Reading an antibody interface with a cupin protein, edit by edit

The target is a cupin domain-containing protein from the Terrabacteria group: MGHQVGQQQRLIETPTVRVTRWTLPSGHGTGRHRHEHDYVVVPMTGGTLNVIDASGESTTMQQVAGEPYAGSAGVEHDVVGADSSNVVFIEVELLMR

The starting binder is an antibody Fv: VH: QVQLVQSGAEVKKPGSSVKVSCKASGGSFSDYLYSWVRQAPGQGLEWMGWINLQYRSTNYAQKFQGRVIITADESSNTAYMELNSLKSEDTAVYYCAKKDLYLEEDDGKLKWKLSVIWGQGTMVTVSS VL: DIVLTQTPLSLPVSLGDQASISCRSSQSLVNDYGYNMLHWYLQKPGQSPKLLIYKASDRASGVPDRFSGSGSGTDFTLKISRVEAEDLGVYFCSQVFTATNRTFGAGTKLELK

In silico complex, binder last:
């Protein structure tokens, strides 16, 4: 069934954009999900995450605070905190594409 | 369909380095994940590491940590593996492999399927 | 490191035989999502490996249904119901349980008697 789910807080939702804050303690994840829209992630704290893809295979990644990265619609993964501190990031989904 | 074409065979002296290229063409990508695996003559397969281009991260097998560098050039869809301080034990065929995840309808539902596309291999011979 | 032990190392067959290959892991390969993170590859002479089975039992695209995978946890089996000439080669199991600990079994050579 995956990992415990971290804290998800919706910050903005309009017809064109949805903005969510994720707070991931170690071992807590976003839950396995498929993105319906293109998105941007803005790391707030930085830190280490494990990203588990649709096949169940994992990679580790290091977020750097303030250095955003993009993701594509169709990606399915679970993103799990793997740092001693909570990892916090903002996810911006682009709803009109 | 994705195709992987690797650079040609190399003969190297002990103590030198080799950099093998792996160019991807065609197909669609869900993840930009390139693995490197080697096979010594008459031996089994040995995973060296991978690079995930979406997250700009690398993971290496402990045996190769400090000797292997995996990089990529996103503009040319080419992954590279550099192995330093070569020894005769490094004589092997070096393969790149790319994971491909795709959705396929199965019994009325979409289900993730996995394929792994391998390059043709690059023979690296280390001899004095 | 997670050790994969394949048996047998050599499997002589006649065409049309059923073949069975075992892979045993030094630890469970069931991840937090309930998946068995074990794959099977075939390497024909002079060729690159080709994925046959992933997650213990799922056939890769284009792989004939005479290939089946089974098992869970630490014990896994690949079966070929009727061996054909194109099936000859070396079969490897492979575990992908963690990001940095990925290993292969030593291989099982399927060869004609």
């Amino acid at each position: 069934m995956g990992h415990q789910v971290g804290q998800q807080q919706r910050l903005i939702e309009t017809p064109t954009v949805r903005v969510t804050r994720w707070t991931l303690p170690s071992g807590h994840g976003t839950g396995r999900h498929r993105h319906e829209h293109d998105y941007v992630v803005v790391p707030m704290t930085g830190g280490t995450l494990n990203v588990i893809d649709a096949s169940g295979e994992s990679t580790t990644m290091q977020q750097v605070a303030g250095e955003p990265y993009a993701g594509s619609a169709g990606v399915e993964h679970d993103v799990v905190g793997a740092d001693s501190s909570n990892v916090v990031f903002i996810e911006v989904e682009l709803l009109m594409r | 369909q994705v195709q992987l074409v690797q650079s040609g065979a190399e003969v190297k002296k002990p103590g030198s380095s080799v950099k093998v290229s792996c160019k991807a063409s065609g197909g669609s990508f869900s993840d930009y994940l390139y693995s490197w695996v080697r096979q010594a003559p008459g031996q089994g397969l040995e995973w060296m590491g991978w690079i995930n281009l979406q997250y700009r991260s690398t993971n290496y097998a402990q045996k190769f940590q400090g000797r292997v560098i995996i990089t990529a050039d996103e503009s040319s869809n080419t992954a590279y593996m550099e192995l330093n301080s070569l020894k005769s034990e490094d004589t092997a065929v070096y393969y790149c492999a790319k994971k491909d995840l795709y959705l396929e309808e199965d019994d009325g539902k979409l289900k993730w399927k996995l394929s792994v596309i391998w390059g043709q291999g690059t023979m690296v011979t280390v001899s004095s | 490191d997670i050790v994969l032990t394949q048996t047998p190392l050599s499997l002589p067959v006649s065409l049309g035989d059923q073949a069975s290959i075992s892979c045993r892991s030094s630890q469970s390969l069931v991840n937090d999502y309930g998946y068995n993170m074990l794959h099977w590859y075939l390497q024909k002479p002079g060729q690159s490996p080709k994925l046959l089975i992933y997650k213990a039992s799922d056939r890769a695209s284009g792989v004939p249904d005479r290939f089946s995978g089974s098992g869970s946890g630490t014990d896994f089996t690949l079966k070929i119901s009727r061996v054909e000439a194109e099936d000859l080669g070396v079969y490897f199991c492979s575990q992908v349980f963690t990001a940095t600990n990925r290993t292969f079994g030593a291989g099982t050579k399927l060869e004609l008697k």

The site centres on target residues Val51 to Gln62, where two strand segments flank a short loop at Ala54 and Ser55. This stretch includes the acidic Asp53 and Glu57, and nearby lie the target's His3, Arg32, Arg34 and Glu76 to Asp78. Binder residues carry H: or L: for the heavy or light chain, target residues have no prefix, and numbering is sequential along each chain.

All structures and binding changes here are computed predictions, with no measurement to confirm them. Each design is made from, and compared with, the best design so far.

1. What happens with tyrosine in place of L:Arg102, which forms a salt bridge from CDR-L3 to Glu57? Result: Predicted binding is greatly reduced, and the edit is dropped. The complex cannot be modelled reliably, so the new contacts are unknown. One possibility is that the bulky ring fits poorly beside Glu57.

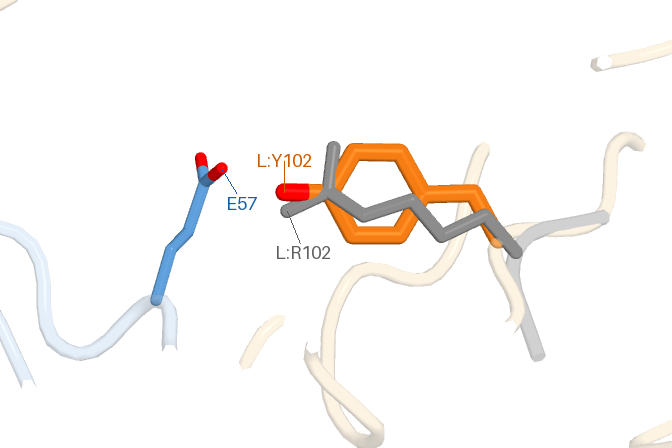
Tyrosine (orange) in place of L:Arg102 (gray), overlaid on the earlier pose, with target Glu57 (blue). Throughout, dashed lines are the polar contacts of just the one model drawn; only those that persist from model to model count as bonds in the text.

2. In CDR-H3, H:Leu103 only grazes Arg34, so what does glutamate in its place do? Result: Predicted binding is essentially unchanged, and leucine stays. Glutamate forms a salt bridge with Arg34 but also sits near Glu76, so attraction and repulsion may cancel.

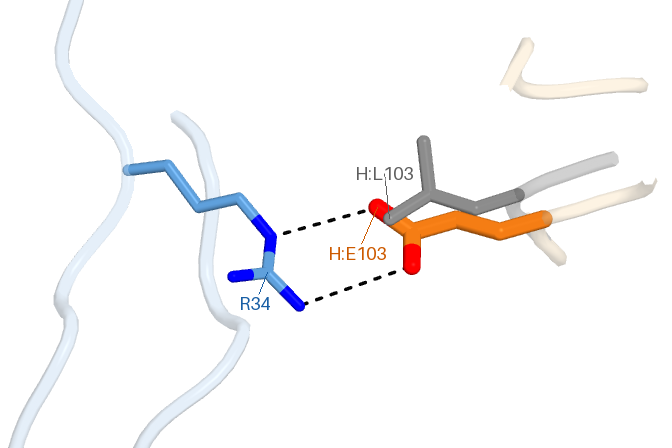
Glutamate in place of H:Leu103, with target Arg34.

3. How does valine fare in place of L:Ala99, a CDR-L3 residue resting against Thr59? Result: The edit is predicted to be harmless, but offers no gain and is not kept. Valine touches both Ser58 and Thr59, though covering a little more polar surface is probably worth little.

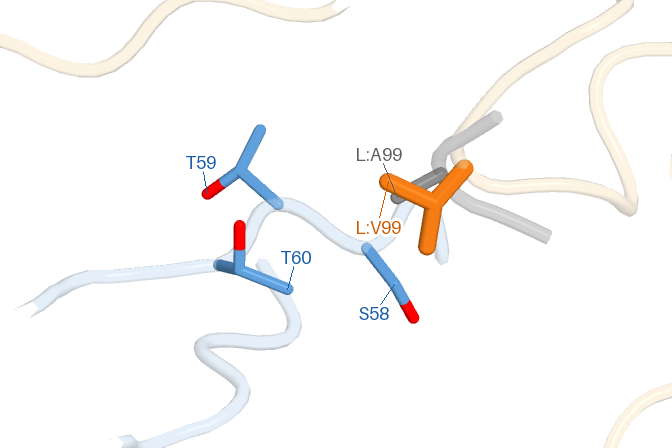
Valine in place of L:Ala99, with target Ser58, Thr59 and Thr60.

4. What about glycine in place of H:Leu103, at the edge of Arg34, together with phenylalanine in place of L:Met37, which lies against Gly56 and Glu57 from CDR-L1? Result: This design scores far below the start and is set aside. No dependable pose emerges. A rigid ring might crowd the target, or glycine might loosen CDR-H3, but the two effects cannot be separated.

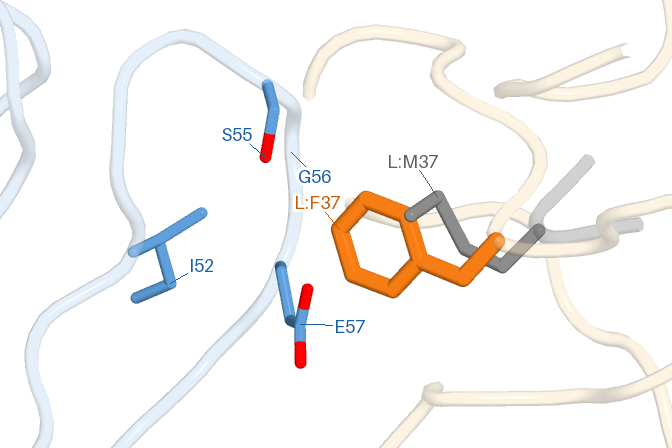
Phenylalanine in place of L:Met37, with target Ile52, Ser55, Gly56 and Glu57.

5. H:Lys99 in CDR-H3 forms salt bridges with Asp53 and Glu57. Does arginine in its place make a difference? Result: The modelled interaction holds about steady, so lysine remains. Arginine keeps both bridges and adds a hydrogen bond to Ser55, suggesting that either positive side chain serves this acidic pair.

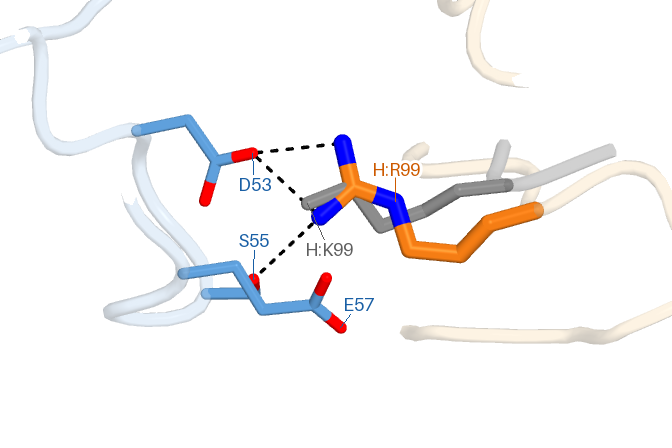
Arginine in place of H:Lys99, with target Asp53, Ser55 and Glu57.

6. What does a neutral, polar glutamine do in place of H:Leu103, which just brushes Arg34? Result: The design scores about level with the start and is not adopted. Glutamine finds no lasting partner, and leucine probably had little contact to lose.

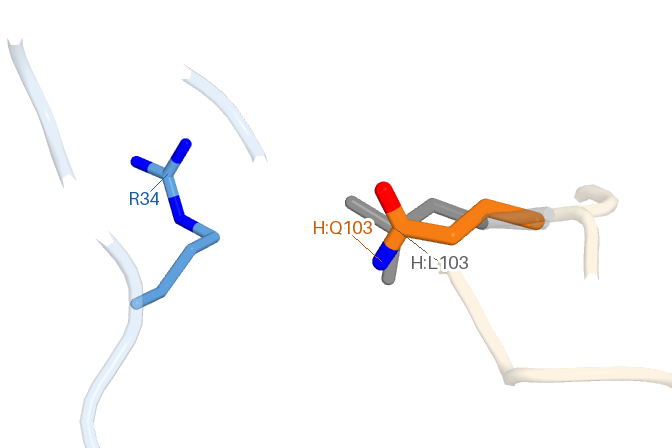
Glutamine in place of H:Leu103, with target Arg34.

7. H:Trp112 in CDR-H3 lies against Ala54 and Glu76 and hydrogen-bonds to the latter, while L:Met37 covers Gly56 and Glu57. What follows from aspartate in place of H:Trp112 and arginine in place of L:Met37? Result: The modelled interaction gets weaker, and neither edit is kept. Aspartate pairs with Arg34 and touches Ala54, but sits near the like charge of Glu76. Arginine pairs with Glu57 and bonds to the backbone of Ser55 and Gly56, while H:Lys99 and L:Val96 lose their packing against Glu57. The new salt bridges apparently do not repay what is lost.

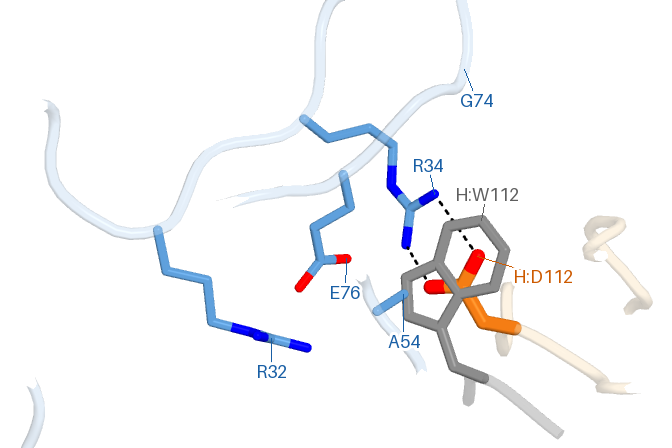
Aspartate in place of H:Trp112, with target Arg34, Ala54 and Glu76.

8. And if the only edit is glycine in place of H:Trp112, removing the ring that meets Ala54 and Glu76? Result: Predicted binding is reduced, so tryptophan stays. Glycine makes no stable contact, and H:Leu114 takes over from L:Tyr35 against Ser55. The large ring likely supplies useful packing, and may also steady the loop.

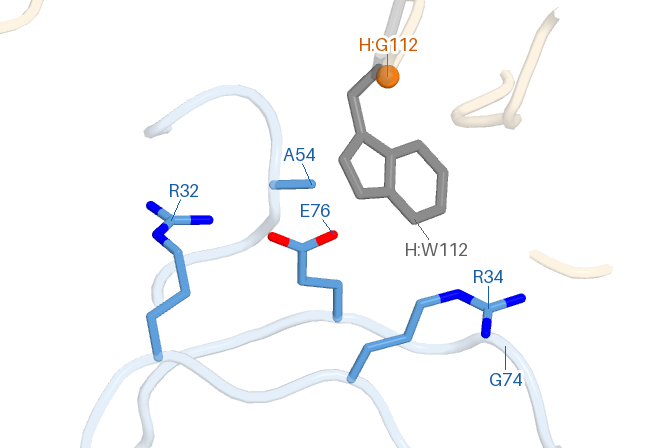
Glycine in place of H:Trp112, with target Arg34, Ala54 and Glu76.

9. H:Tyr32 in CDR-H1 has no regular partner on the target, and H:Leu103 hardly reaches Arg34. What comes of histidine in place of H:Tyr32 with tyrosine in place of H:Leu103? Result: The pair scores above the start, giving a new best design so far. H:Tyr103 lies against Arg34 and hydrogen-bonds to Glu76, which H:Trp112 releases as it meets Ser55. An aromatic ring with a hydroxyl plausibly suits these neighbouring opposite charges. H:His32 makes no lasting contact, but an indirect contribution cannot be excluded.

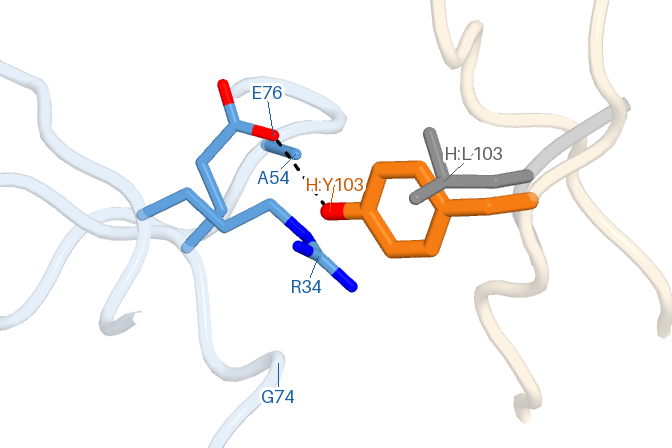
Tyrosine in place of H:Leu103, with target Arg34, Ala54 and Glu76.

10. On this new background, L:Arg102 pairs with Glu57 and bonds to the Ser58 backbone. How does tyrosine in its place fare here? Result: The edit is predicted to be very harmful and is discarded again. Tyrosine hydrogen-bonds to Glu57, but the binder shifts, parting H:Asn52 from Thr59 and costing H:Tyr55 its packing against His77. Making room for the ring may disturb the heavy chain's contacts.

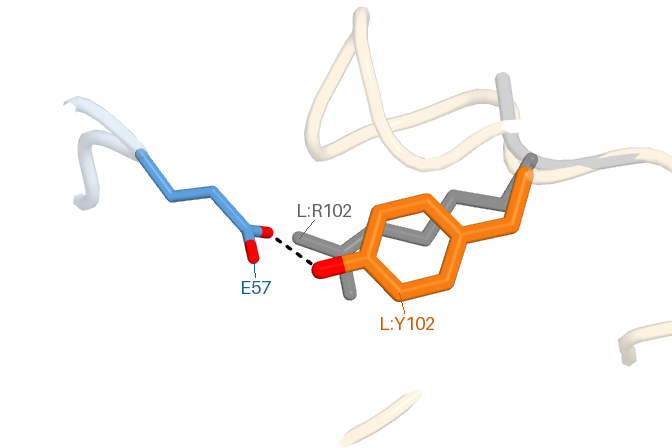
Tyrosine in place of L:Arg102, with target Glu57 and the earlier binder overlaid on the new pose.

11. What should we expect from serine in place of L:Val96, which presses against Glu57 from CDR-L3? Result: Predicted binding is improved, and serine is carried forward. It still touches Glu57 and now hydrogen-bonds to it, and a hydroxyl is probably a better neighbour for a carboxylate than valine's methyl groups. Among the changes elsewhere, H:Gln54 gains a hydrogen bond to the Ala70 backbone.

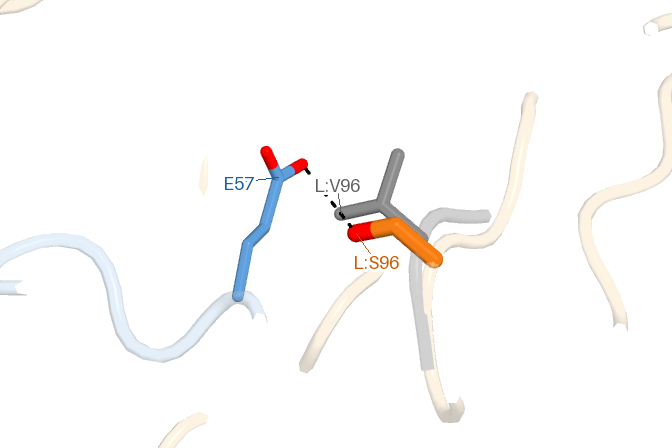
Serine in place of L:Val96, with target Glu57.

12. H:Asn59 in CDR-H2 touches Thr60 and bonds to its backbone. L:Tyr33 in CDR-L1 sits among Gly2, His3, Ile52 and Asp78, hydrogen-bonding to the last. What do aspartate in place of H:Asn59 and leucine in place of L:Tyr33 do? Result: The modelled interaction gets much weaker, and both edits are dropped. Aspartate still bonds to Thr60, but leucine retains only Ile52, and H:Asn52 loses Thr59. Either edit could be responsible.

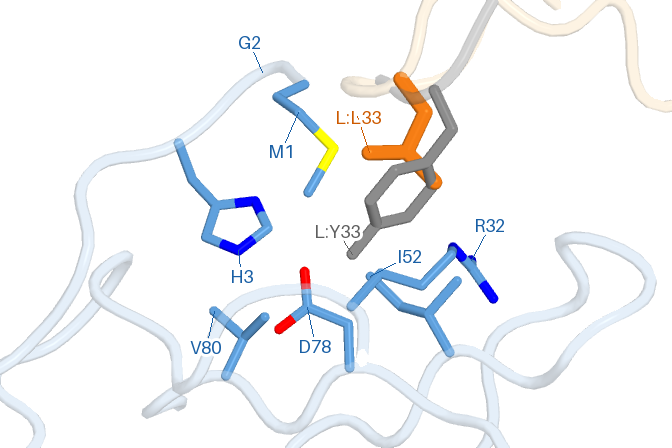
Leucine in place of L:Tyr33, with target Gly2, His3, Ile52 and Asp78.

13. What, then, of leucine in place of L:Tyr33 alone, where the ring meets Gly2, His3, Ile52 and Asp78? Result: It scores far below the best design so far, and tyrosine is retained. Leucine lies against Arg32 and Gly56, leaving all of tyrosine's partners. This edit suffices for a large loss, probably because leucine offers neither a broad, flat face nor a hydroxyl for Asp78.

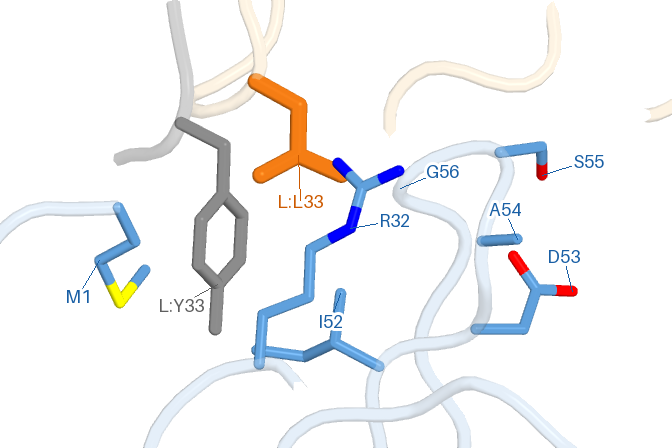
Leucine in place of L:Tyr33, with target Arg32, Ile52 and Gly56.

14. How does histidine do in place of L:Arg102, the salt-bridge partner of Glu57? Result: The modelled interaction gets stronger, making this the best design so far. Histidine has no persistent target contact, and H:Trp50 trades Ser58 and Thr59 for Glu57. These contacts do not readily explain the gain. With H:Lys99 and L:Ser96 already serving Glu57, arginine may be dispensable, and histidine may fit where the larger tyrosine does not.

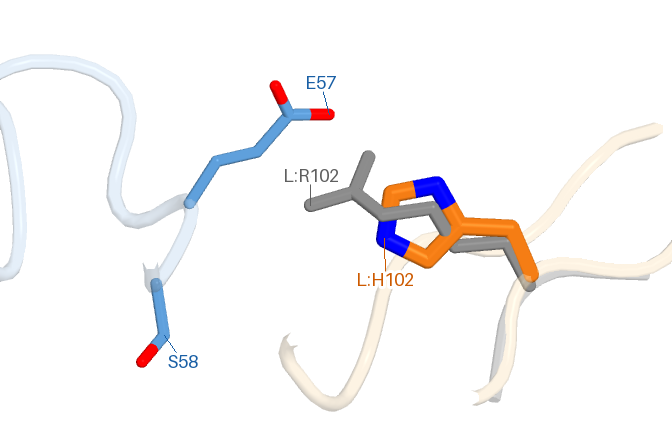
Histidine in place of L:Arg102, with target Glu57 and Ser58.

15. H:Leu101 in CDR-H3 now rests on Asp53. What changes with phenylalanine in its place? Result: Predicted binding is about the same, so leucine stays. The ring spreads across Asp53, Ala54 and Ser55, but H:Tyr103 loses Arg34 and Glu76. A gain at one position seems to be offset further along the loop.

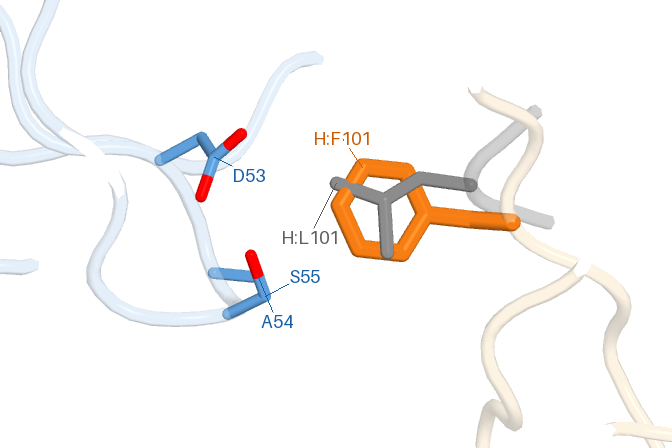
Phenylalanine in place of H:Leu101, with target Asp53, Ala54 and Ser55.

16. What is the effect of lysine in place of L:His39, a CDR-L1 residue now only skimming Glu57? Result: The edit is predicted to be harmless, no more, and is left out. Lysine forms a salt bridge with Glu57, but the cost of removing water from another charge may consume the benefit.

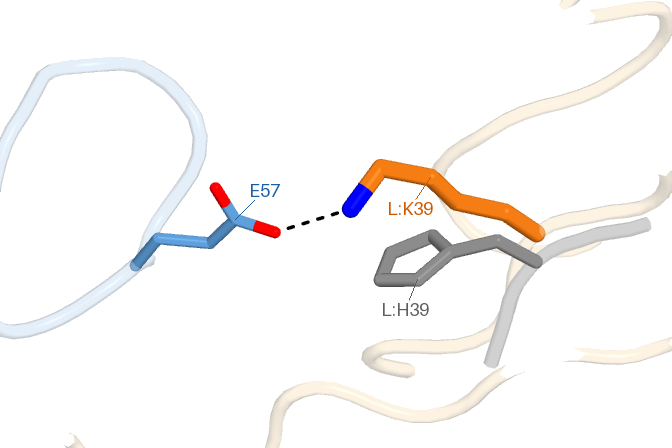
Lysine in place of L:His39, with target Glu57.

17. H:Ser57 in CDR-H2 touches Met61, and H:Tyr103 engages Arg34 and Glu76. Where do asparagine in place of H:Ser57 and lysine in place of H:Tyr103 lead? Result: Predicted binding is sharply reduced, and neither edit survives. Asparagine keeps Met61 and bonds to Thr59 and the Thr60 backbone, but its neighbours lose contacts with Ala70, His77 and Thr60. Lysine gives up tyrosine's contacts and brings a positive charge close to Arg34. Repulsion is a plausible cause, though the changes in CDR-H2 may share the blame.

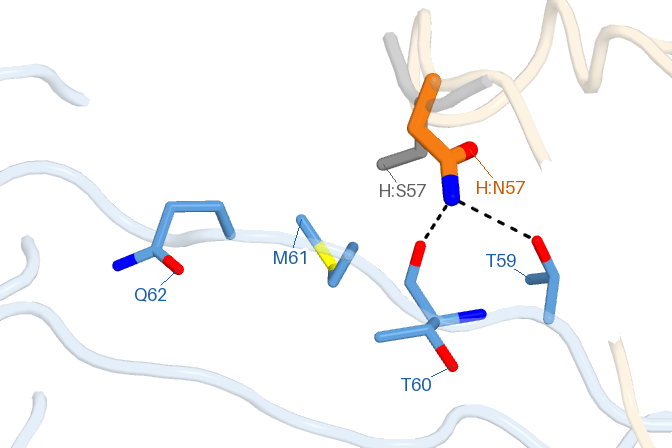
Asparagine in place of H:Ser57, with target Thr59, Thr60 and Met61.

18. H:Trp112 now covers Ala54 and Ser55, and L:Ala99 meets Ser58 and Thr59. What happens with glutamine in place of H:Trp112 and histidine in place of L:Ala99? Result: Together they are predicted to be very harmful, and both are rejected. Glutamine holds only Ala54, while histidine keeps Ser58 and exchanges Thr59 for a hydrogen bond to Thr60. Losing tryptophan probably hurts, as in design 8, but histidine's share is unknown.

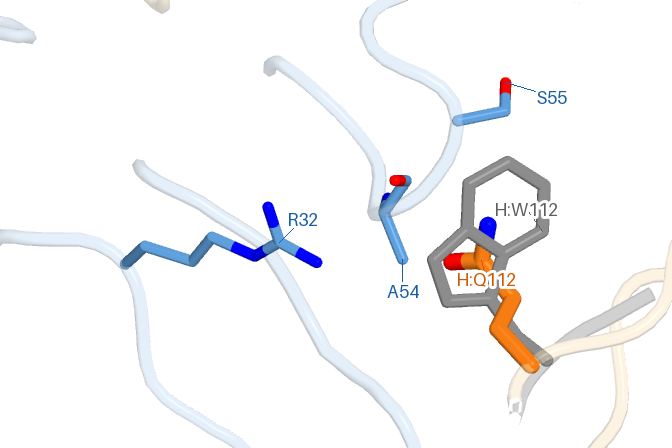
Glutamine in place of H:Trp112, with target Arg32, Ala54 and Ser55.

The best design overall is design 14, whose predicted binding is greatly improved over the start and whose interface is modelled with confidence. It carries histidine in place of H:Tyr32, tyrosine in place of H:Leu103, serine in place of L:Val96 and histidine in place of L:Arg102.

Its sequence is: VH: QVQLVQSGAEVKKPGSSVKVSCKASGGSFSDHLYSWVRQAPGQGLEWMGWINLQYRSTNYAQKFQGRVIITADESSNTAYMELNSLKSEDTAVYYCAKKDLYYEEDDGKLKWKLSVIWGQGTMVTVSS VL: DIVLTQTPLSLPVSLGDQASISCRSSQSLVNDYGYNMLHWYLQKPGQSPKLLIYKASDRASGVPDRFSGSGSGTDFTLKISRVEAEDLGVYFCSQSFTATNHTFGAGTKLELK

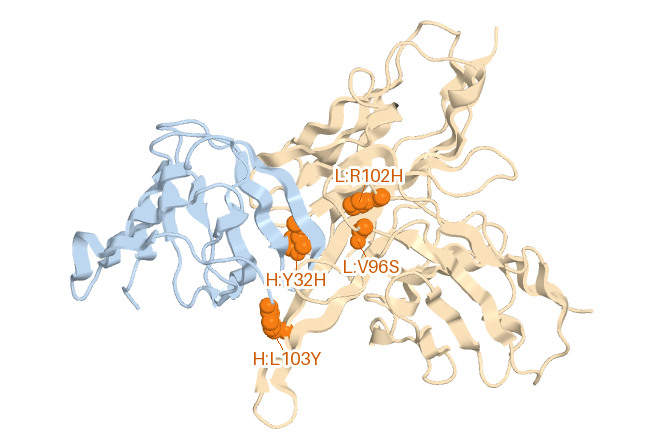
The final complex, with the target pale blue, the binder pale orange and the side chains that differ from the start as orange spheres.

So what does this target want from a binder? Around Asp53 and Glu57, the predictions favor a small hydrogen-bond donor at L:96 and histidine at L:102, alongside a positive side chain at H:99, where lysine and arginine do about equally well. They also favor aromatic side chains: L:Tyr33 against Gly2, His3, Ile52 and Asp78, and H:Trp112 over Ala54 and Ser55. H:Tyr103 beside Arg34 and Glu76 probably belongs with them, although its benefit appears only together with H:His32. CDR-H2 completes the modelled interface, with H:Asn52 and H:Asn59 bonding to Thr59 and Thr60, and H:Tyr55 lying against Val51, Met61 and His77.

The predictions argue against tyrosine at L:102 and against shrinking L:Tyr33 or H:Trp112. Evidence from paired edits also counsels caution over replacing L:Met37 or putting lysine beside Arg34. Extra salt bridges bring no predicted gain in these designs, so the favored approach is to fit neutral hydrogen-bonding groups to the target's charges while preserving the packing around them.